# An antibody Fv against the succinyl-CoA synthetase alpha subunit

The target was the alpha subunit of succinyl-CoA synthetase, or possibly one domain of it.

Target sequence: MSKEIKDKNYEFYINADLSEYAGKWIAIVDGKVVASGEDPEEVYMKAEKKGGKDISLAYVPTDDLLIL

Starting Fv: VH: QVQLVQSGAEVKKPGASVKVSCKASGYTFTEYYIHWVRQAPGQGLEWMGWIDPILGHTNYTQMFQGRVTMTRDTSISTAYMEVSRLRSDDTAVYYCARLRFFFPATGSDDVWGKGTTVTVSS VL: QSALTQPPSASGSPGQSVTISCTGTSSEVGRLKFVSWYQQHPGKAPKLMIYEVSKRPSGVPDRFSGSKSGNTASLTVSGLQAEDEADYYCSSLAKKGTYVFGGGTKLTVL

The two are predicted to dock like this:
Amino acid sequence: MSKEIKDKNYEFYINADLSEYAGKWIAIVDGKVVASGEDPEEVYMKAEKKGGKDISLAYVPTDDLLIL
Amino acid sequence: QVQLVQSGAEVKKPGASVKVSCKASGYTFTEYYIHWVRQAPGQGLEWMGWIDPILGHTNYTQMFQGRVTMTRDTSISTAYMEVSRLRSDDTAVYYCARLRFFFPATGSDDVWGKGTTVTVSS
Amino acid sequence: QSALTQPPSASGSPGQSVTISCTGTSSEVGRLKFVSWYQQHPGKAPKLMIYEVSKRPSGVPDRFSGSKSGNTASLTVSGLQAEDEADYYCSSLAKKGTYVFGGGTKLTVL
């Protein structure tokens, strides 16, 4: 994964309103959420099926994000 | 030089607690989850859990739920792992690691601490 | 018992190839999309040799290769050398974002 793509997905994760994904895993491609769900392997595979490359996988907590 | 530097060896009695530190340097600490993995003498690697250093959220293996607490202090780029109610079978080397796979940043190689030996004996 | 089963030992002579298996034994490990292999010499931290089933980190020689078929991942070490004598662990992403290691395989170079 190139540094530019890594930085874009990271910047999205720390800046975006992810409250709709609370308690879920998300796949981020090109600074956008492209899949979400309960199981991270399935979420990653959904992003791949959509043609996603350089996929970032993260968990969105329920309590700590809502407090920020 | 990317590295994780762990605190020194500990000798504890059964029933006590131990807290191991893991200081990151050479990279942005908040960009990667920190994992904790232990290894009893002559045994295999056992994953204990991870912490998201930005949000403080944790995920523990079921066996350690209720006995382990993982925390961090982002101002000094340091993760901590505490095991309570120690038993003799908690004697192990405890590693912290930044693993390649997990967000927030992917594509970087693994970084492992050198391990912290915890000995629990009466 | 681990959700990833490895043989406890393997051996080969210098120059031979050895394959170490890693089999998912429960739904906990899913489809083994994210299998890694680690090498560990005595007294040292594990070293990542293979990630995402078959990819090699920079600096790992190409005589280390990984593959998967069904619920079994494999590490193949070709052209065995004395320094390849070590413990080898597979690992995988597991349900709910947890992680699991196999029980390990002690590789002896005869």

All structures and binding effects here were computed, and none has been tested experimentally. Numbering is sequential along each chain.

In the starting model, VH covered the target's helix around Tyr10 and Tyr13 and its strand face around Trp25, Leu57 and Tyr59. VL lay along the acidic helix running from target Pro40 to Glu48. A script chose the substitutions, and each step was compared with the parent, the best design up to that point.

## CDR-H3 and the acidic helix

The first step combined VH F102K with VL K33R. The phenylalanine had rested on target Trp25, while the lysine touched target Glu41 and Tyr44 and formed a salt bridge to Glu48. The target was predicted to find this variant a tighter partner, and it became the parent. VH Lys102 only grazed target Leu57. VL Arg33 kept the salt bridge and a backbone hydrogen bond to target Glu41, and traded Tyr44 for Met45. Arginine's broad cationic group suits an acidic helix, but either substitution could have supplied the gain.

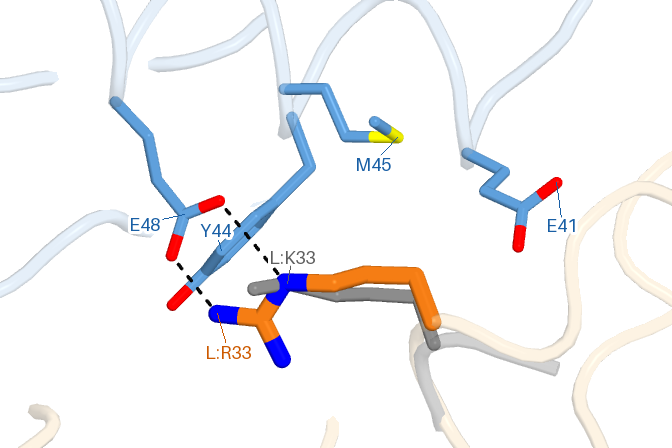
VL K33R beside target Glu41, Tyr44, Met45 and Glu48, with the old side chain gray, the new one orange and target residues blue. The close-ups each come from a single predicted structure, whose polar contacts are dashed; the text follows the consensus of the predictions, so the two can differ.

VH T106P replaced a threonine that brushed target Met1 and Asp54. Carrying it, the binder was expected to bind much like the parent, which stayed. The proline packed against target Asp54, and VH Leu55 reached target Leu68, apparently without net benefit.

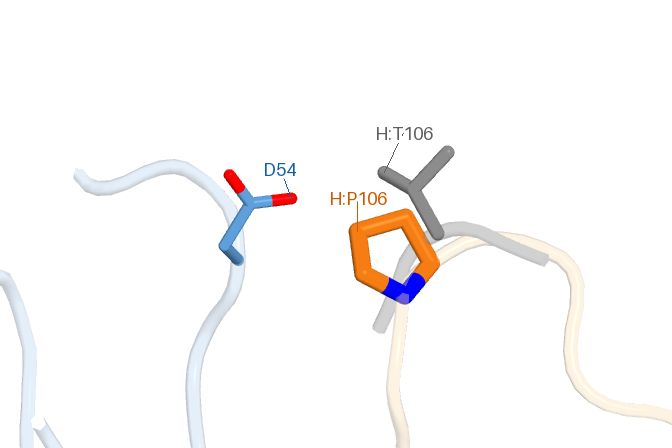
VH T106P beside target Asp54.

VL K96M changed a lysine in faint contact with target Trp25 and Pro40. It reduced predicted binding and was dropped. Methionine still grazed target Trp25, and VH Phe103 gained target Tyr13. These contacts do not explain the loss, though removing a positive charge near an acidic surface may have mattered.

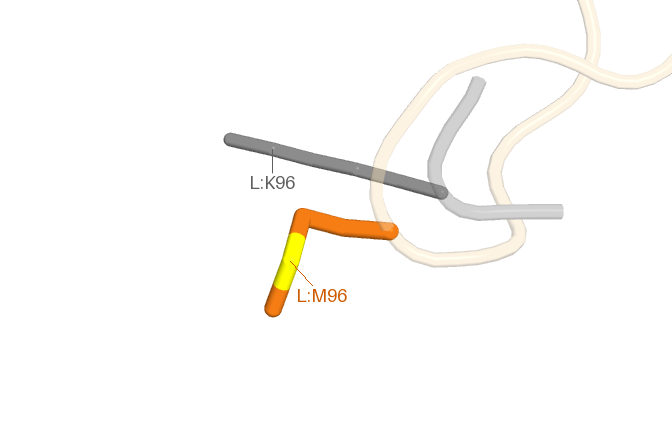
VL K96M, with no target residue close enough to draw.

VH F103Q removed a ring that, in this parent, had no steady hold on the target. Computed binding stayed flat, and the parent was retained. Glutamine merely skimmed target Leu57, so one loosely engaged side chain seemed to have replaced another.

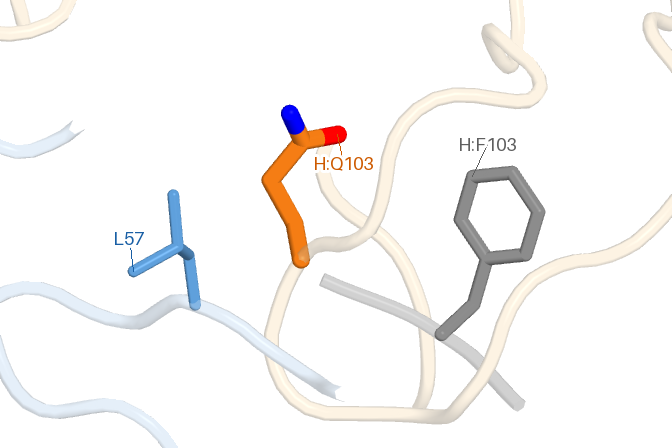
VH F103Q near target Leu57, with the old binder laid onto the new pose.

Next came VH F101S with VL R33N. The phenylalanine lay on target Leu57, and the arginine spanned target Glu41, Met45 and Glu48. The predicted verdict was much weaker binding, and both were discarded. Serine made no steady contact. Asparagine hydrogen-bonded to target Glu41 but lost Met45 and the Glu48 salt bridge, while VH Ile54 left target Tyr10. Losing the ring, the charge or both could account for the drop.

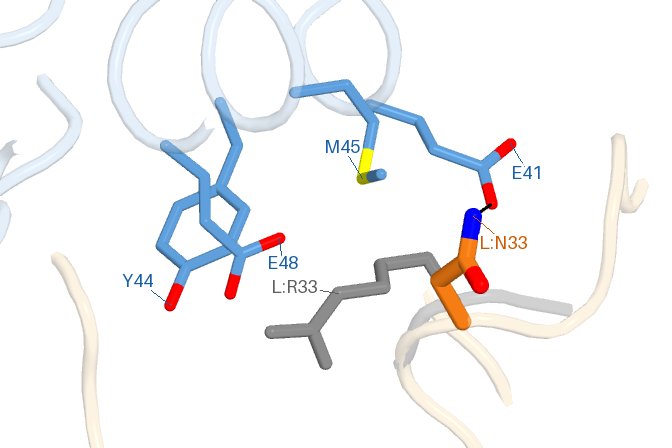
VL R33N beside target Glu41, Tyr44, Met45 and Glu48.

## The CDR3 loops and CDR-L1

VL G97R put a long side chain where glycine had just touched target Trp25 and Pro40. Predicted affinity fell steeply, and the parent stood. The variant could not be placed on the target with confidence. Perhaps there was no room for arginine, or the loop needed glycine's backbone freedom.

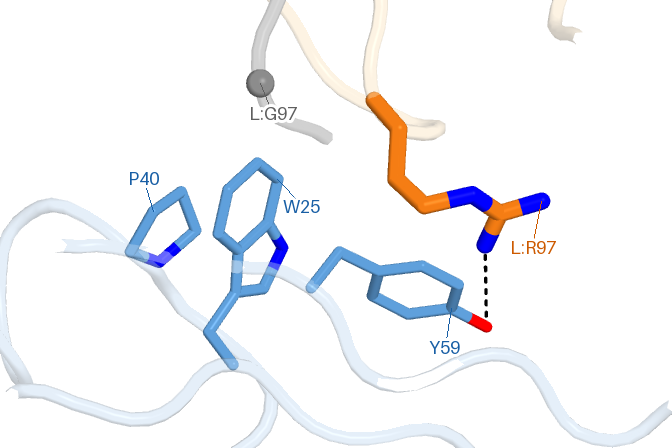
VL G97R near target Trp25, Pro40 and Tyr59.

VH G107Y altered another glycine, this one brushing target Lys3. The model made this variant a looser partner, and it was set aside. Tyrosine found no lasting contact, although VH Ile54 and Leu55 both reached target Leu68. The ring may have disturbed CDR-H3 while offering nothing in return.

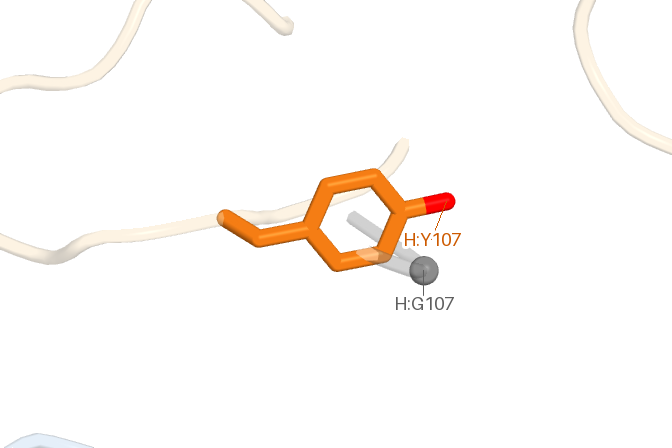
VH G107Y, with the old binder laid onto the new pose and no target residue near enough to draw.

VH F101Y was then paired with VL L32I. The phenylalanine packed against target Leu57, and the leucine's backbone hydrogen-bonded to target Glu41. Carrying both, the binder was predicted to bind far worse than the parent, and neither was kept. No reliable pose emerged. An added hydroxyl could be awkward to bury, and beta branching could strain CDR-L1, but the two were not tested separately.

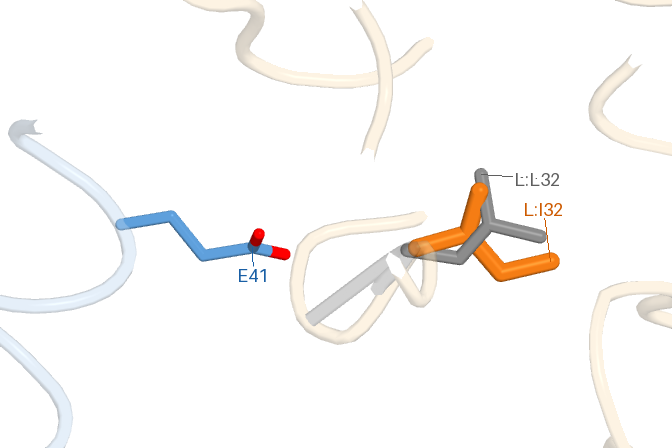
VL L32I near target Glu41, with the variant laid onto the earlier design's pose.

VL G97D returned to the glycine beside target Trp25 and Pro40. It cut modeled binding sharply and was rejected, again leaving the pose uncertain. With both charges faring badly, crowding or backbone geometry seemed a likelier cause than the sign of the charge.

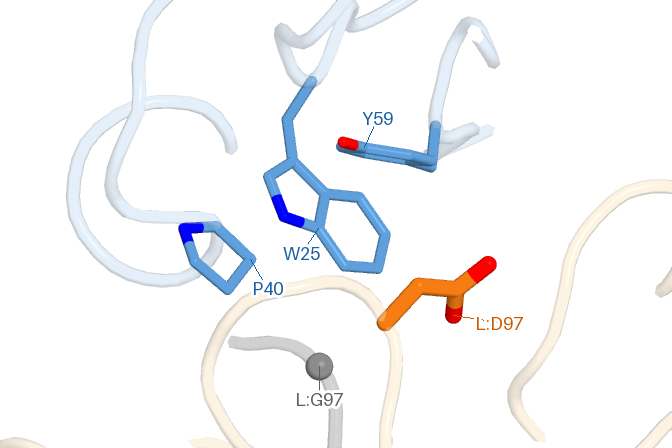
VL G97D near target Trp25, Pro40 and Tyr59.

## CDR-H2 and the surrounding contacts

VH L55F enlarged a leucine that now packed only on target Pro61. Predicted binding went up, and this variant became the parent. Phenylalanine kept target Pro61 and added Tyr13 and Leu66. Its broad, flat ring probably covered that hydrophobic patch more fully, and here the credit belonged to a single substitution.

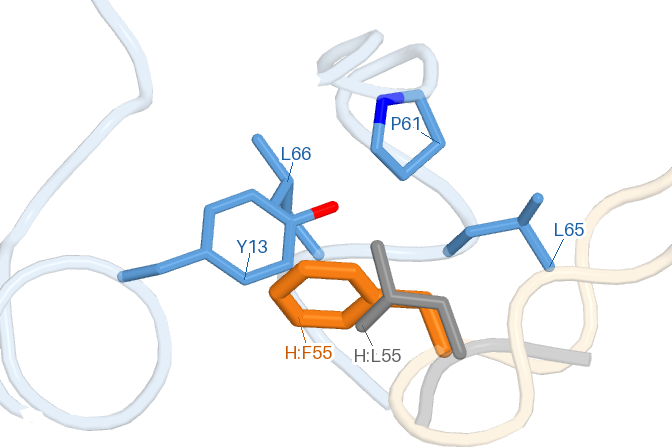
VH L55F among target Tyr13, Pro61, Leu65 and Leu66.

VH E31D and VL L93I followed together. The glutamate lay against target Tyr10, and the leucine against target Pro40 and Glu41. Computed binding worsened greatly, so the parent remained. The shorter aspartate hardly reached target Tyr10, and isoleucine held only Pro40. VH Phe55 also lost target Leu66, although VH Phe103 gained target Ile28. Both substitutions were chemically conservative, suggesting that reach or shape mattered at one or both sites.

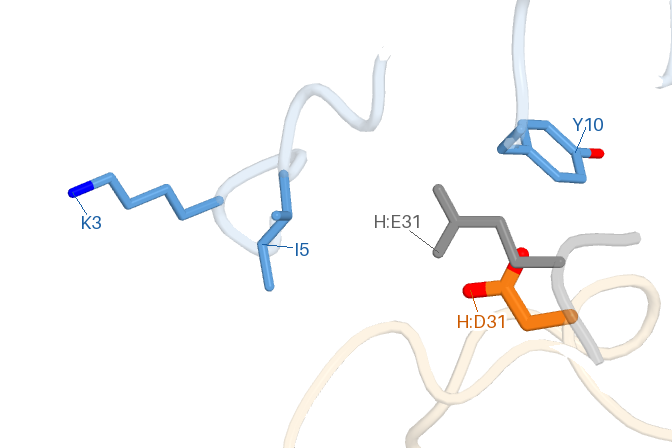
VH E31D near target Lys3, Ile5 and Tyr10.

The next step joined VH H57N to VL F34M. The histidine contacted target Tyr59 and Pro61, and the phenylalanine target Glu41 and Tyr44. Predicted affinity rose, and both passed into the new parent. Asparagine retained only target Pro61, methionine only Tyr44, and VH Ile54 lost target Ile14. However, VL Glu52 gained a hydrogen bond to target Tyr44. Flexible methionine may have allowed that bond, though its share of the gain was not isolated.

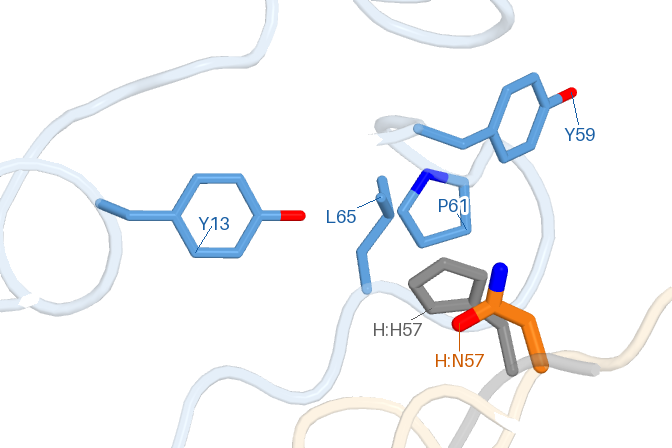
VH H57N near target Tyr13, Tyr59, Pro61 and Leu65.

VL G97F offered an aromatic ring where glycine skirted target Trp25 and Pro40. The target was expected to find this a far looser partner, and the parent was kept. Once more, no dependable pose was found. Hydrophobic bulk did no better than charge, consistent with a need for glycine itself.

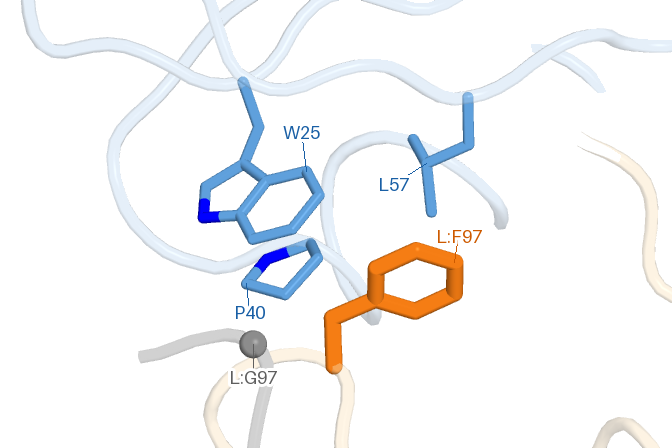
VL G97F near target Trp25, Pro40 and Leu57.

## CDR-H1 and the strand face

VH T28Y replaced a threonine at the fringe of target Tyr10. The variant was modeled to bind about as well as the parent and was not adopted. Tyrosine packed against target Glu4, while VH Lys102 lost a backbone hydrogen bond to target Ser56. These changes may have offset each other.

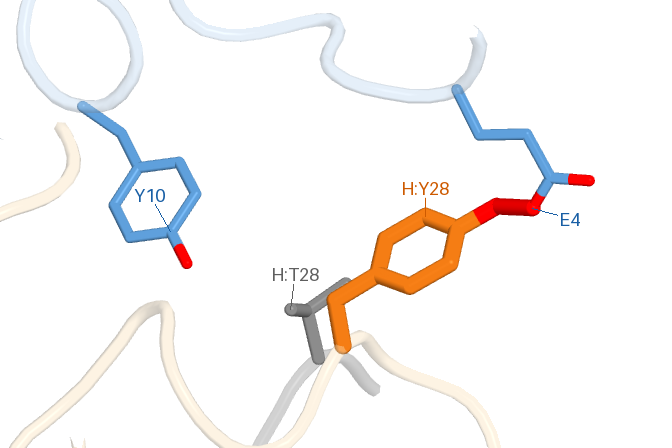
VH T28Y near target Glu4 and Tyr10.

VH Y33F came with VL L32M. The tyrosine packed on target Trp25 and hydrogen-bonded to the backbone of target Tyr59, while the leucine's backbone bonded to target Glu41. The pair lowered predicted binding and was dropped. Methionine preserved its backbone bond, and phenylalanine kept target Trp25 but could not bond to Tyr59. The link from VH Lys102 to target Ser56 also disappeared. The missing hydroxyl was a plausible cause, though not a proven one.

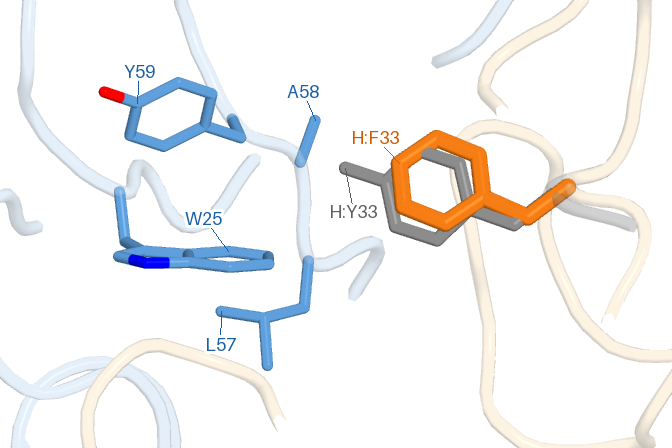
VH Y33F beside target Trp25, Leu57, Ala58 and Tyr59.

VH Y33D changed the same tyrosine, alongside the reversion VH N57H, where asparagine touched target Pro61. Expected binding went down, and the parent held. Histidine recovered target Tyr59 and VH Ile54 regained target Ile14, but aspartate had no steady contact. Both variants at VH 33 thus lost the backbone hydrogen bond, though the reversion could also have contributed here.

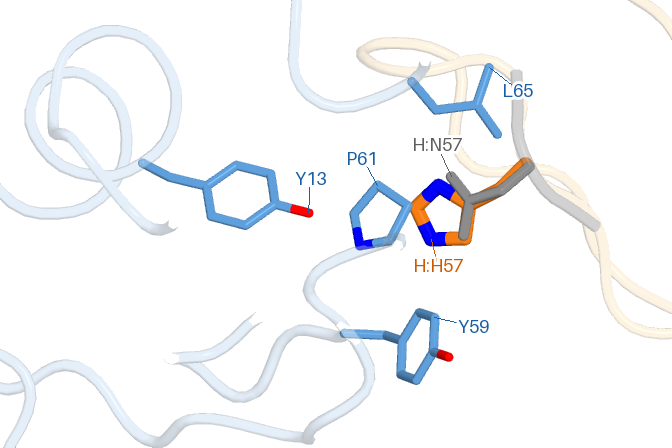
VH N57H near target Tyr13, Tyr59, Pro61 and Leu65.

VH F103V was combined with VL G97E. By now the phenylalanine nestled among target Asn9, Tyr10, Tyr13, Ile28 and Ser56, while the glycine still grazed target Trp25 and Pro40. Binding was predicted to be far weaker, and neither was retained. Valine only skimmed target Leu57 and Ala58, and VH Pro104 picked up target Tyr10, Tyr13 and Ser56. Glutamate packed on target Trp25, which VH Tyr33 and Trp50 both lost, and VH Lys102 lost its bond to target Ser56. The glutamate may have displaced those rings, but shrinking VH Phe103 could also have been costly.

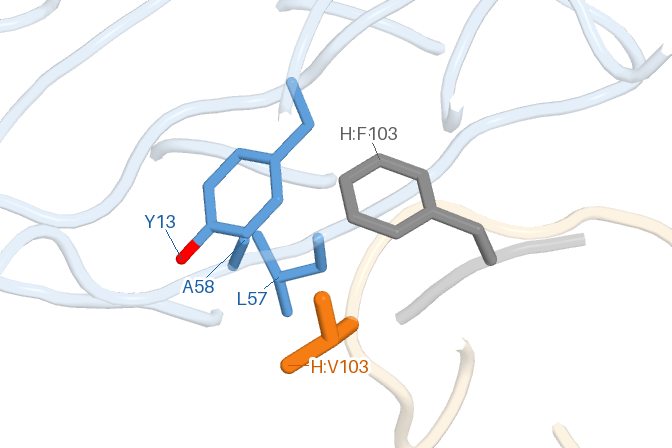
VH F103V near target Tyr13, Leu57 and Ala58, with the old binder laid onto the new pose.

## The whole interface

The best design carried VH L55F, H57N and F102K with VL K33R and F34M. It was predicted to bind far better than the starting Fv, with a confidently modeled interface.

Final Fv: VH: QVQLVQSGAEVKKPGASVKVSCKASGYTFTEYYIHWVRQAPGQGLEWMGWIDPIFGNTNYTQMFQGRVTMTRDTSISTAYMEVSRLRSDDTAVYYCARLRFKFPATGSDDVWGKGTTVTVSS VL: QSALTQPPSASGSPGQSVTISCTGTSSEVGRLRMVSWYQQHPGKAPKLMIYEVSKRPSGVPDRFSGSKSGNTASLTVSGLQAEDEADYYCSSLAKKGTYVFGGGTKLTVL

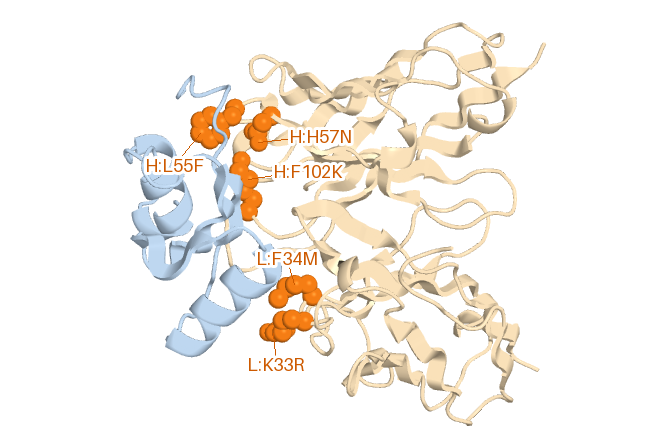
The final complex, with the target pale blue, the binder pale orange and side chains that differ from the start as orange spheres.

On the VH side, the predictions favored aromatic packing, most clearly phenylalanine at VH 55 against target Tyr13, Pro61 and Leu66. Paired substitutions gave less direct support to VH Tyr33, with its ring on target Trp25 and its hydrogen bond to the Tyr59 backbone, and to VH Phe101, which finished against target Tyr44. VH Phe103 filled the site beside target Tyr10 and Tyr13, although it had been replaceable earlier when loosely engaged.

Along the acidic helix, the favored design placed long, positive side chains against the target's carboxylates: VL Arg31 at Glu42, VL Arg33 at Glu48 and VL Lys95 at Asp39. The CDR-L1 backbone held target Glu41, VL Leu93 covered target Pro40, and VL Met34 and Glu52 met target Tyr44.

Above all, the predictions favored keeping glycine at VL 97, since every variant with a side chain there fared far worse. They also argued against bulk at VH 107, against trading VL Lys96 for methionine, and against assuming that a conservative substitution or an extra peripheral contact would help.